Interviewer: The starting design is an antibody Fv against a bacterial DUF1771 domain-containing protein.

Target: MNQDTIHQLHREAARQHELAAHSHRTASEHNEKGDNPAGNWHMQRAQEFSDRAYELAKEAHNKSGQIESL

Starting design: VH: QVQLVQSGAEVKKPGSSVKVSCKASGYTFTYRFIHWVRQAPGQGLEWMGEIVLNTGFADYNQRFKGRVTITADESTSTAYMELSSLRSEDTAVYYCARDDFGLITAMTIWGQGTLVTVSS VL: DIVMTQTPLSLSVTPGQPASISCRSSQSLPQIEGIYFLHWYLQKPGQSPQLLIYEASNRASGVPDRFSGSGSGTDFTLKISRVEAEDVGVYYCMQDGTEPPTFGQGTKLEIK

Folding the sequences together gives this model.
């Protein structure tokens, strides 16, 4: 393991969180207009970006533990 | 080495239904969406819908007006697309495709395609 | 729906020469954290589509560096710096930043 890999995982997790936040705001705008099909689609994107961010954060945490145990 | 393997070609009569399967093999826990895309002979690509394997939540292109049902069996890593009330215009190759976990959000892995022929 | 319009619809290229394919969207595509959800696929004869370029400008794994993508807003371009025989097929742009995802009509590339 190297620190650059851990750094890249955190950077990508942050990017996925930003995508999730944007998708939630977009879904909210559509729901306010009563456009529920578009709102649901953006909500599903937001959920998937959030799940990706979570998995990346877990991987970064696991790799950090491996480095400390050396 | 994730692969998507689709069920074989089918010949159907107008008014019937077809159900195409798409089995994922290899490392799949990062596998979030299965998309369905079709291509009529000599034509371009058309997105039909998608499903999230771990939740079963599906989204559809509204142009199919409820004729498409997309389902999944997480225990077998298999997605299904069912198209009902078939018409001759539904003759096409049907692809499943998935996005990849991590940095790529586009459809990175495609199945081999399933030809569905609708004729009397 | 966002209509993606490709030009040209076909082109014939002498090997070793450059090629350029345009993709124009009917509406400005959203840009999120500097990213356009605009992708390019190649469908070689008799094959399934394969991803070439994702998020307007990133090459997919295994794609030669003679392929490049660029663009913003409504106008996106795929370039091949030197066309080779294995580049024959139909090129599609596709957006998935706005519901529903939509493809361009395709650009057939042939060797002259």
């Amino acid at each position: 393991m190297n620190q650059d890999t851990i750094h890249q995982l955190h950077r990508e997790a942050a990017r996925q969180h930003e995508l999730a936040a944007h998708s939630h705001r977009t879904a909210s705008e559509h729901n306010e207009k009563g456009d529920n099909p578009a709102g649901n689609w953006h909500m599903q994107r937001a959920q998937e970006f959030s799940d990706r961010a979570y998995e990346l954060a877990k991987e970064a945490h696991n790799k950090s533990g491996q480095i400390e145990s050396l | 080495q994730v692969q998507l393997v689709q069920s074989g070609a089918e010949v159907k009569k107008p008014g019937s239904s077809v159900k195409v399967s798409c089995k994922a093999s290899g490392y799949t826990f990062t596998y979030r969406f299965i998309h369905w895309v079709r291509q009529a002979p000599g034509q371009g690509l058309e997105w039909m819908g998608e499903i999230v394997l771990n939740t079963g939540f599906a989204d559809y292109n509204q142009r199919f007006k409820g004729r498409v049902t997309i389902t999944a069996d997480e225990s077998t890593s298999t997605a299904y697309m069912e198209l009902s009330s078939l018409r001759s215009e539904d003759t096409a190759v049907y692809y499943c495709a998935r996005d990849d976990f991590g940095l790529i959000t586009a459809m990175t892995i495609w199945g081999q395609g399933t030809l569905v022929t609708v004729s009397s | 729906d966002i209509v993606m319009t490709q030009t040209p619809l076909s082109l014939s290229v002498t090997p070793g020469q450059p090629a350029s394919i345009s993709c124009r969207s009917s509406q400005s595509l959203p840009q999120i954290e500097g990213i356009y959800f605009l992708h390019w696929y190649l469908q070689k004869p008799g094959q399934s589509p394969q991803l070439l370029i994702y998020e307007a400008s990133n090459r997919a794994s295994g794609v030669p560096d003679r392929f490049s993508g660029s663009g913003s807003g409504t106008d996106f371009t795929l370039k091949i710096s030197r066309v080779e025989a294995e580049d024959v097929g139909v090129y599609y742009c596709m957006q998935d930043g706005t519901e529903p995802p939509t493809f361009g009509q395709g650009t057939k590339l042939e060797i002259k």

Numbering is sequential along each chain; H: and L: mark the antibody's heavy and light chains, and unprefixed residues are the target's. How does the design sit?

Designer: It lies across a helical surface. H:Glu50 and H:Asp99 form salt bridges with Arg45 and Arg52, while H:Phe33 rests against Gln44, Arg45 and Glu48. H:Asp59 and L:Pro101 meet Trp41, and CDR-L1 covers Arg15, Glu18, Leu19 and His22. All structures and binding effects here come from computation, not experiment.

Interviewer: With that as our template, what do H:Leu103→Tyr, L:Phe37→Val and L:Asp96→Asn do?

Designer: The mutant ranks lower. In the template, H:Leu103 touches Glu12, L:Phe37 covers Leu19 and Phe49, and L:Asp96 grazes Trp41. The mutant cannot be placed reliably, so its contacts offer no explanation.

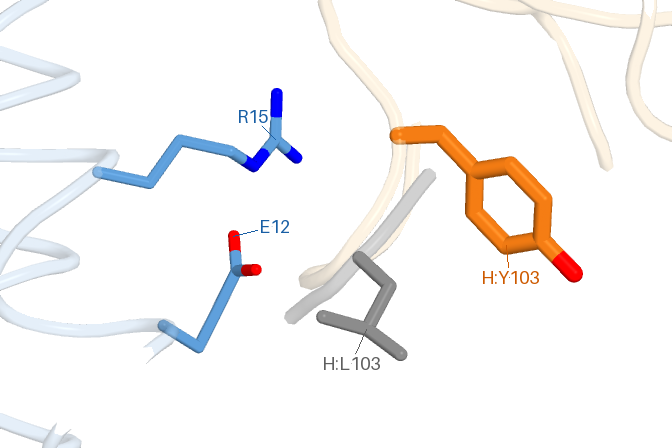
H:Leu103→Tyr is overlaid on the template's pose near Glu12 and Arg15, with the old side chain gray, the new one orange and target residues blue. Throughout, dashed lines are the polar contacts of just the one model drawn; some don't hold up in repeat predictions, and the text doesn't count them.

Interviewer: What about H:Phe57→Tyr, H:Asp59→Gln and H:Thr105→Glu?

Designer: Predicted binding is about level, so the template stays. H:Tyr57 trades Met43 for a hydrogen bond to Asn40, H:Gln59 bonds to the Trp41 backbone, and H:Glu105 pairs with Arg45. These polar contacts may only repay the cost of shedding water.

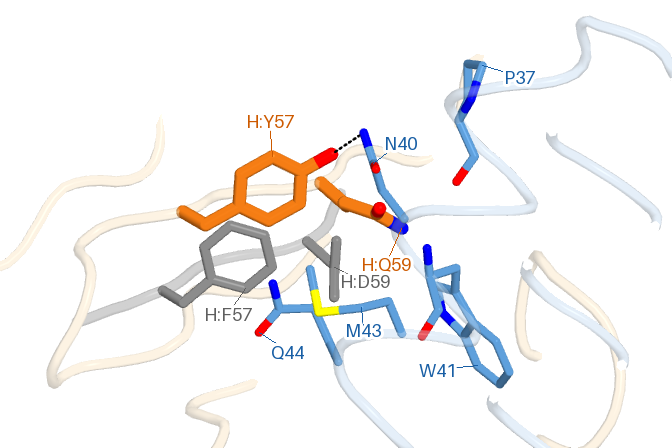
H:Asp59→Gln and H:Phe57→Tyr are shown with Asn40, Trp41, Met43 and Gln44.

Interviewer: And H:Phe57→Asn, L:Ala56→Gly and L:Thr98→Glu?

Designer: A predicted gain, and all three enter the template. In CDR-L3, L:Thr98 only brushes Trp41, whereas the longer glutamate hydrogen-bonds to His30 and His42. Histidines can donate hydrogen bonds to a carboxylate, making this a plausible source, though the edit is not isolated. H:Asn57 gives up packing on Met43 and Gln44, and L:Gly56, like the alanine, makes no lasting contact.

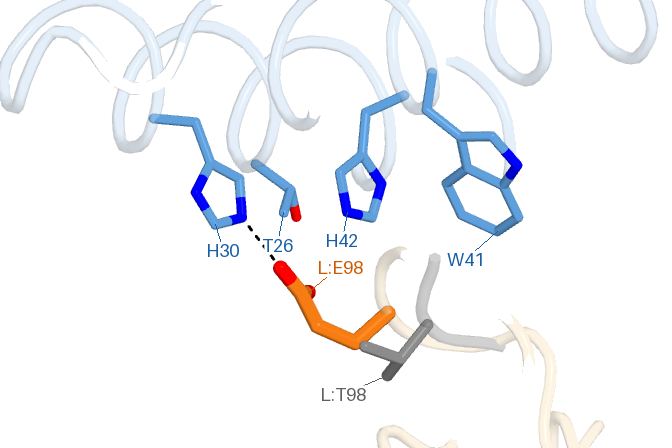
L:Thr98→Glu is shown with Thr26, His30, Trp41 and His42.

Interviewer: How do H:Leu103→Val, L:Phe37→Leu and L:Glu98→Thr fare?

Designer: The modelled interface deteriorates. The shorter H:Val103 loses Glu12 and Leu56, L:Leu37 keeps Leu19 but loses His22, and L:Thr98 drops the histidine bonds. Arg45 also switches its salt bridge from H:Glu50 to L:Asp96. Any of these could contribute.

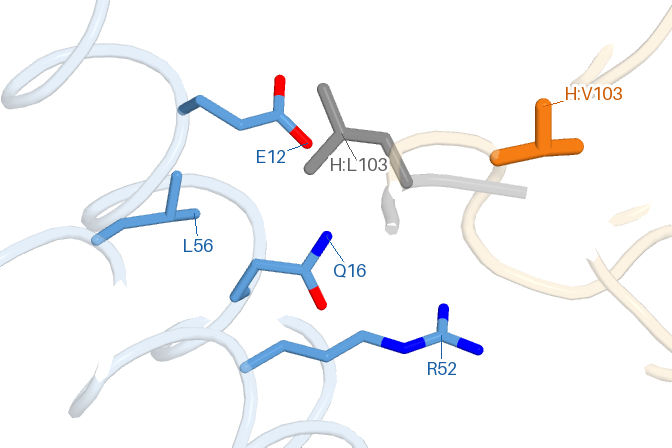
H:Leu103→Val appears with Glu12, Gln16, Arg52 and Leu56.

Interviewer: What does L:Glu98→Leu do alone?

Designer: It brings a large predicted loss. Leucine's side chain cannot hydrogen-bond to His30 or His42 and finds no stable contact instead; CDR-L1 also loses its packing on Glu18. This isolated edit suggests that the glutamate's polar tip is an anchor.

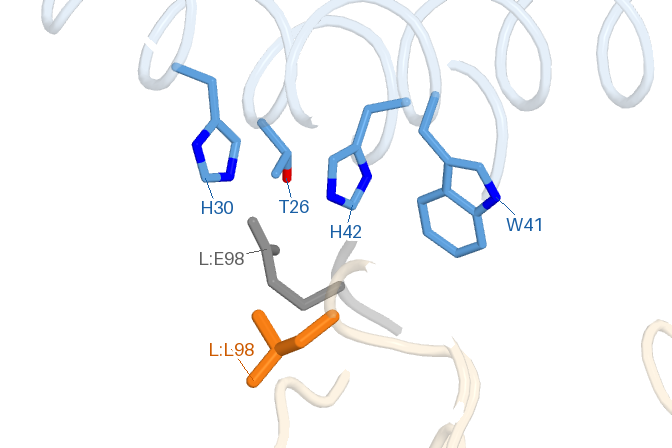
L:Glu98→Leu appears with Thr26, His30, Trp41 and His42.

Interviewer: And L:Asn58→Lys?

Designer: The ranking hardly moves, and the edit is left out. This CDR-L2 asparagine has no regular partner. Lysine brings a positive charge near Arg15, apparently at little cost, perhaps because it can bend away.

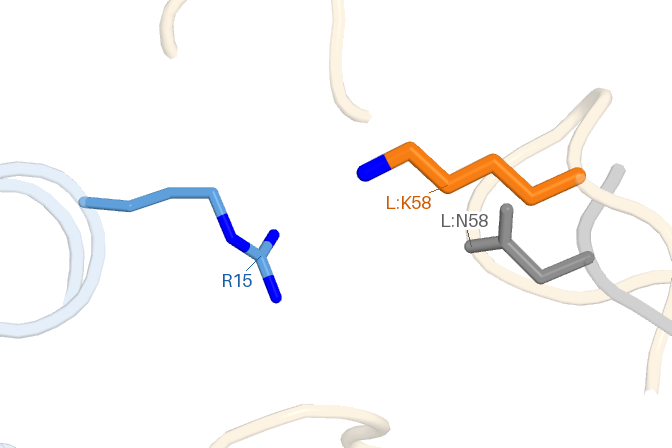
L:Asn58→Lys is drawn with Arg15.

Interviewer: What follows from H:Leu103→Gly, H:Ile104→Thr and L:Glu98→Thr?

Designer: This mutant is predicted to bind worse. H:Gly103 exchanges packing on Glu12 and Leu56 for a backbone hydrogen bond to Arg15, and H:Thr104 preserves the backbone bond to Arg52. The histidine bonds vanish again, a likely contributor alongside the missing leucine.

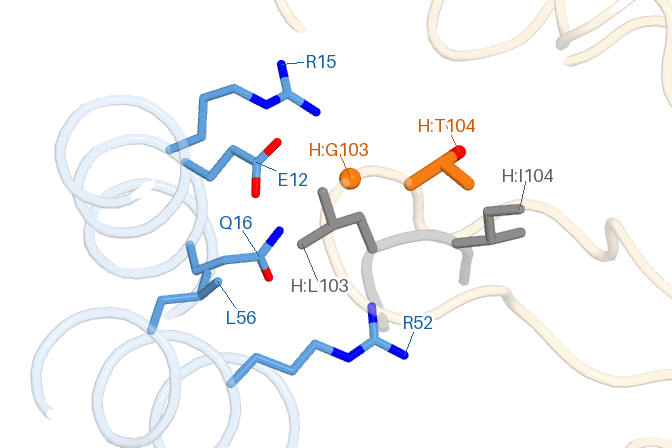
H:Leu103→Gly and H:Ile104→Thr are shown with Glu12, Arg15, Arg52 and Leu56.

Interviewer: What about H:Ile34→Met?

Designer: There is essentially no predicted change, and the template stands. Neither side chain at this CDR-H1 position engages the target, so a swap between hydrophobic residues probably matters little.

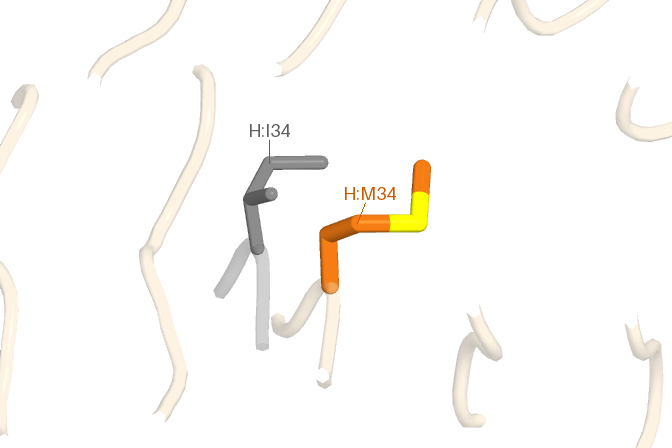
H:Ile34→Met has no target residue close enough to be drawn.

Interviewer: And H:Leu103→His, L:Ile32→His and L:Asp96→Ile?

Designer: That combination ranks lower. H:His103 loses Glu12 and Leu56, while L:His32 retains Glu18 and His22 but leaves Leu19. L:Ile96 still lies against Trp41. Polar rings may serve the target's leucines less well than aliphatic side chains, though the effects cannot be separated.

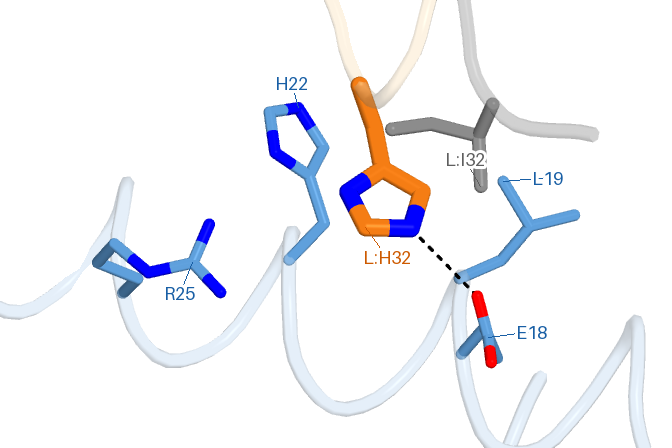
L:Ile32→His appears with Glu18, Leu19, His22 and Arg25.

Interviewer: How about H:Phe29→Ser, H:Val52→Ala and L:Glu98→Thr?

Designer: A predicted loss. Neither H:Phe29 nor its replacement holds the target, and H:Ala52 loses only a glancing touch on Gln44. The likeliest cause is threonine's failure to bond with His30 and His42, although removing the phenylalanine could also disturb CDR-H1.

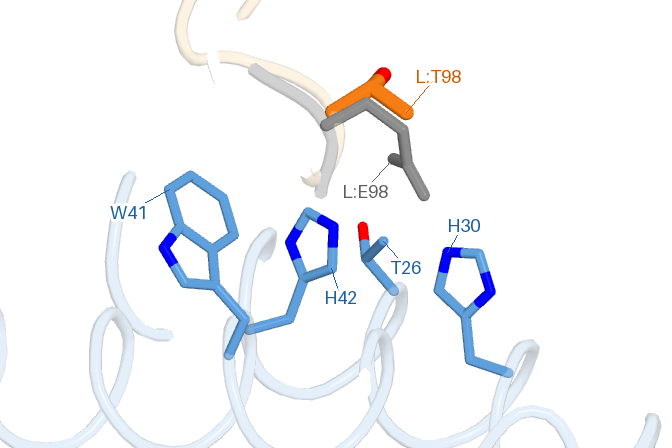
L:Glu98→Thr is drawn with Thr26, His30, Trp41 and His42.

Interviewer: What happens with the neighboring L:Glu99→Ile?

Designer: It ranks about the same and is not kept. Both side chains lie against Ala38 and Trp41, suggesting that this position supplies contact surface and needs no charge. New salt bridges from H:Arg32 to Glu48 and Asp51 bring no evident net benefit.

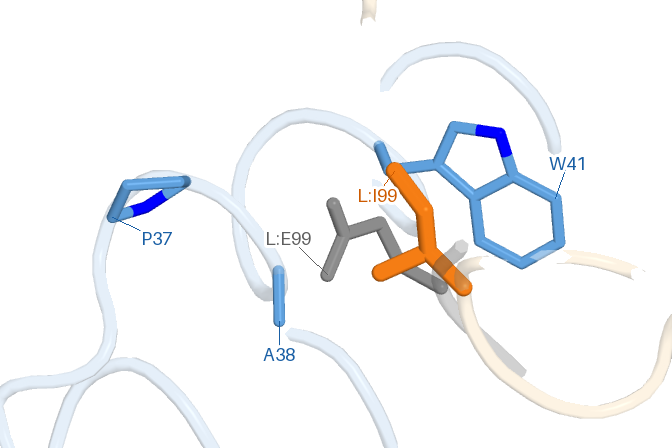
L:Glu99→Ile is shown with Pro37, Ala38 and Trp41.

Interviewer: And H:His35→Glu, L:Pro30→Ile and L:Ile35→Trp?

Designer: The modelled interface deteriorates. H:Glu35 turns a faint contact with Arg45 into a salt bridge, and L:Ile30 keeps His22, but L:Trp35 loses Leu19 while retaining Arg15. The bulky ring may fit poorly there, though no edit can be blamed alone.

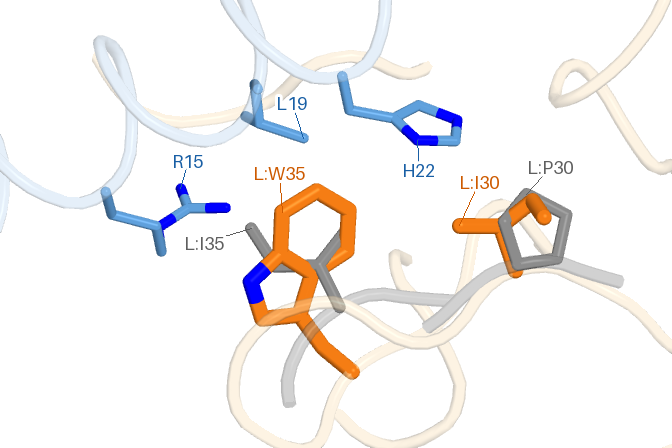
L:Ile35→Trp and L:Pro30→Ile appear with Arg15, Leu19 and His22.

Interviewer: What do H:Phe101→Asp, H:Gly102→Tyr and L:Glu99→Pro do?

Designer: Predicted binding holds steady, leaving the template unchanged. H:Asp101 loses a marginal touch on Glu55, H:Tyr102 reaches Leu56, and L:Pro99 adds His42 to Ala38 and Trp41. These edits could each be neutral, or could offset one another.

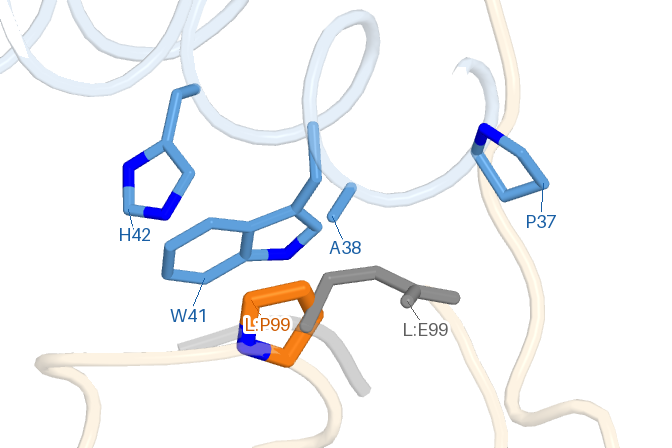
L:Glu99→Pro is drawn with Pro37, Ala38, Trp41 and His42.

Interviewer: And H:His35→Trp, H:Asp59→Asn and L:Asp96→Val?

Designer: The mutant roughly ties with the template and is set aside. H:Trp35 only skims Arg45, as histidine does. H:Asn59 stays on Trp41, while L:Val96 draws back from it. New backbone hydrogen bonds from CDR-H3 to Arg15 and Arg52 may balance reduced packing on Leu19 and Phe49.

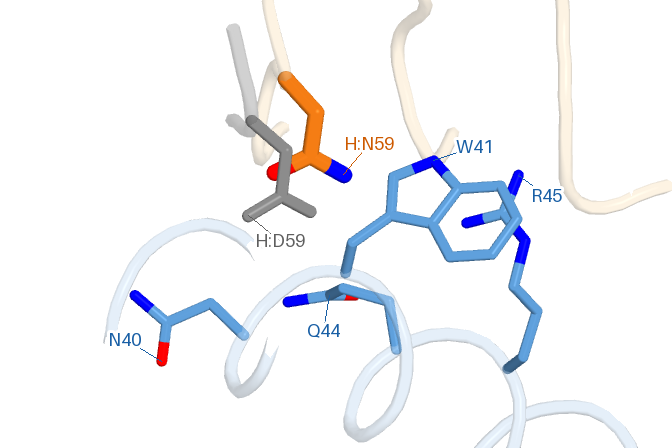
H:Asp59→Asn appears with Asn40, Trp41, Gln44 and Arg45.

Interviewer: What about H:Gly102→Tyr, L:Gly97→Tyr and L:Glu99→Pro?

Designer: This mutant is predicted to bind better and becomes the template. Where glycine scarcely meets the target, L:Tyr97 lays its ring on His42 and hydrogen-bonds to His22 and Thr26. H:Tyr102 grazes Arg15 and Leu56, and L:Pro99 keeps Ala38 and Trp41. Those two edits give no predicted gain alongside H:Phe101→Asp, which points toward L:Tyr97 without isolating it.

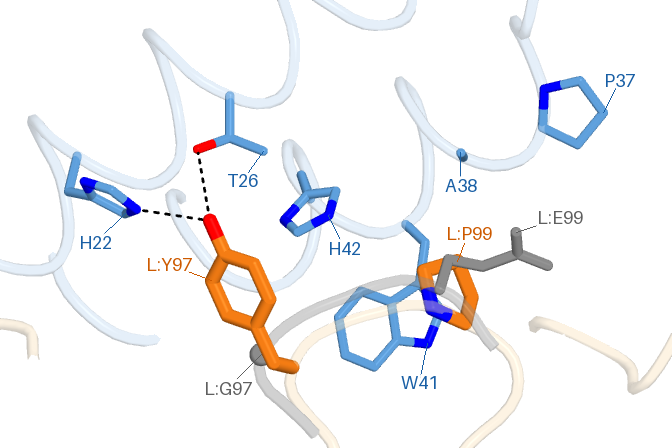
L:Glu99→Pro and L:Gly97→Tyr are shown with His22, Thr26, Ala38, Trp41 and His42.

Interviewer: And L:Glu33→Ala?

Designer: The modelled interface improves, and the edit is kept. The glutamate touches Arg15, Glu18 and Leu19, placing its negative charge beside that of Glu18. Alanine still meets Glu18 and Leu19, presumably without the repulsion. Elsewhere, L:Glu55 gains a salt bridge to Arg15, H:Asn57 hydrogen-bonds to Gln44, and L:Phe37 settles on Leu19.

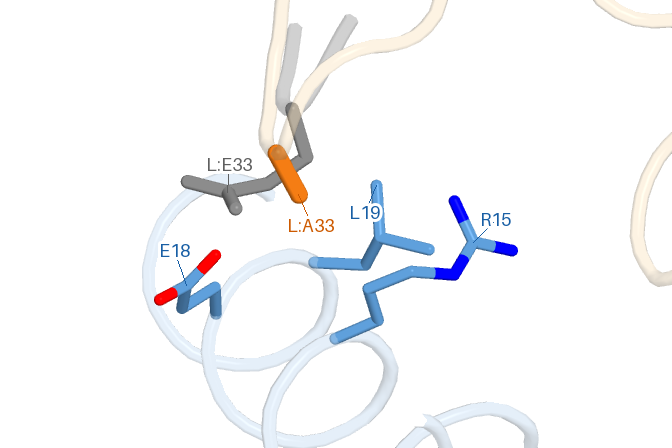
L:Glu33→Ala appears with Arg15, Glu18 and Leu19.

Interviewer: Which design ranks highest overall?

Designer: This one: VH: QVQLVQSGAEVKKPGSSVKVSCKASGYTFTYRFIHWVRQAPGQGLEWMGEIVLNTGNADYNQRFKGRVTITADESTSTAYMELSSLRSEDTAVYYCARDDFYLITAMTIWGQGTLVTVSS VL: DIVMTQTPLSLSVTPGQPASISCRSSQSLPQIAGIYFLHWYLQKPGQSPQLLIYEGSNRASGVPDRFSGSGSGTDFTLKISRVEAEDVGVYYCMQDYEPPPTFGQGTKLEIK

It carries H:Phe57→Asn, H:Gly102→Tyr, L:Glu33→Ala, L:Ala56→Gly, L:Gly97→Tyr, L:Thr98→Glu and L:Glu99→Pro. It ranks far higher than the start, with moderate confidence in its predicted interface.

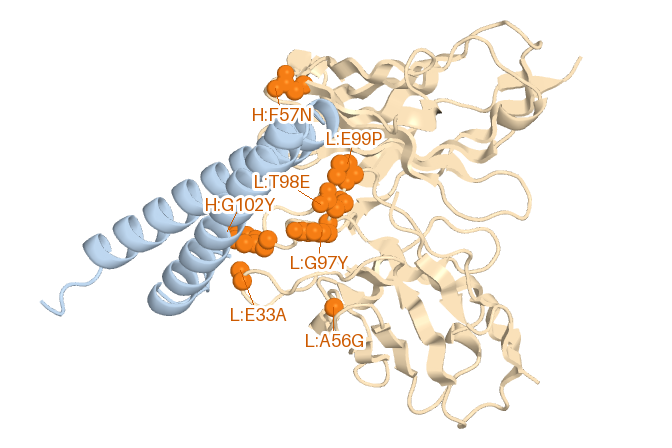
The whole final complex shows the target in pale blue, the binder in pale orange and side chains that differ from the start as orange spheres.

Interviewer: So what does this target want from a binder?

Designer: The predictions most clearly favor a carboxylate that reaches His30 and His42, as L:Glu98 does, and a small neutral residue beside Glu18, as with L:Ala33. Less directly, they favor L:Tyr97, whose hydroxyl reaches His22. The position holding L:Pro99 accepts varied side chains against Ala38 and Trp41.

Around these, the favored design keeps the acids H:Glu50, H:Asp99 and L:Glu55 opposite Arg45, Arg52 and Arg15, and the ring of H:Phe33 across Gln44, Arg45 and Glu48. Hydrophobic L:Ile32, L:Ile35 and L:Phe37 cover Leu19, while CDR-H3 covers Phe49 and Leu56.

The predictions argue against replacing L:Glu98 with leucine or threonine, or putting an acid beside Glu18. Replacing H:Leu103 or the residues covering Leu19 also looks risky, though that evidence comes only from combined edits.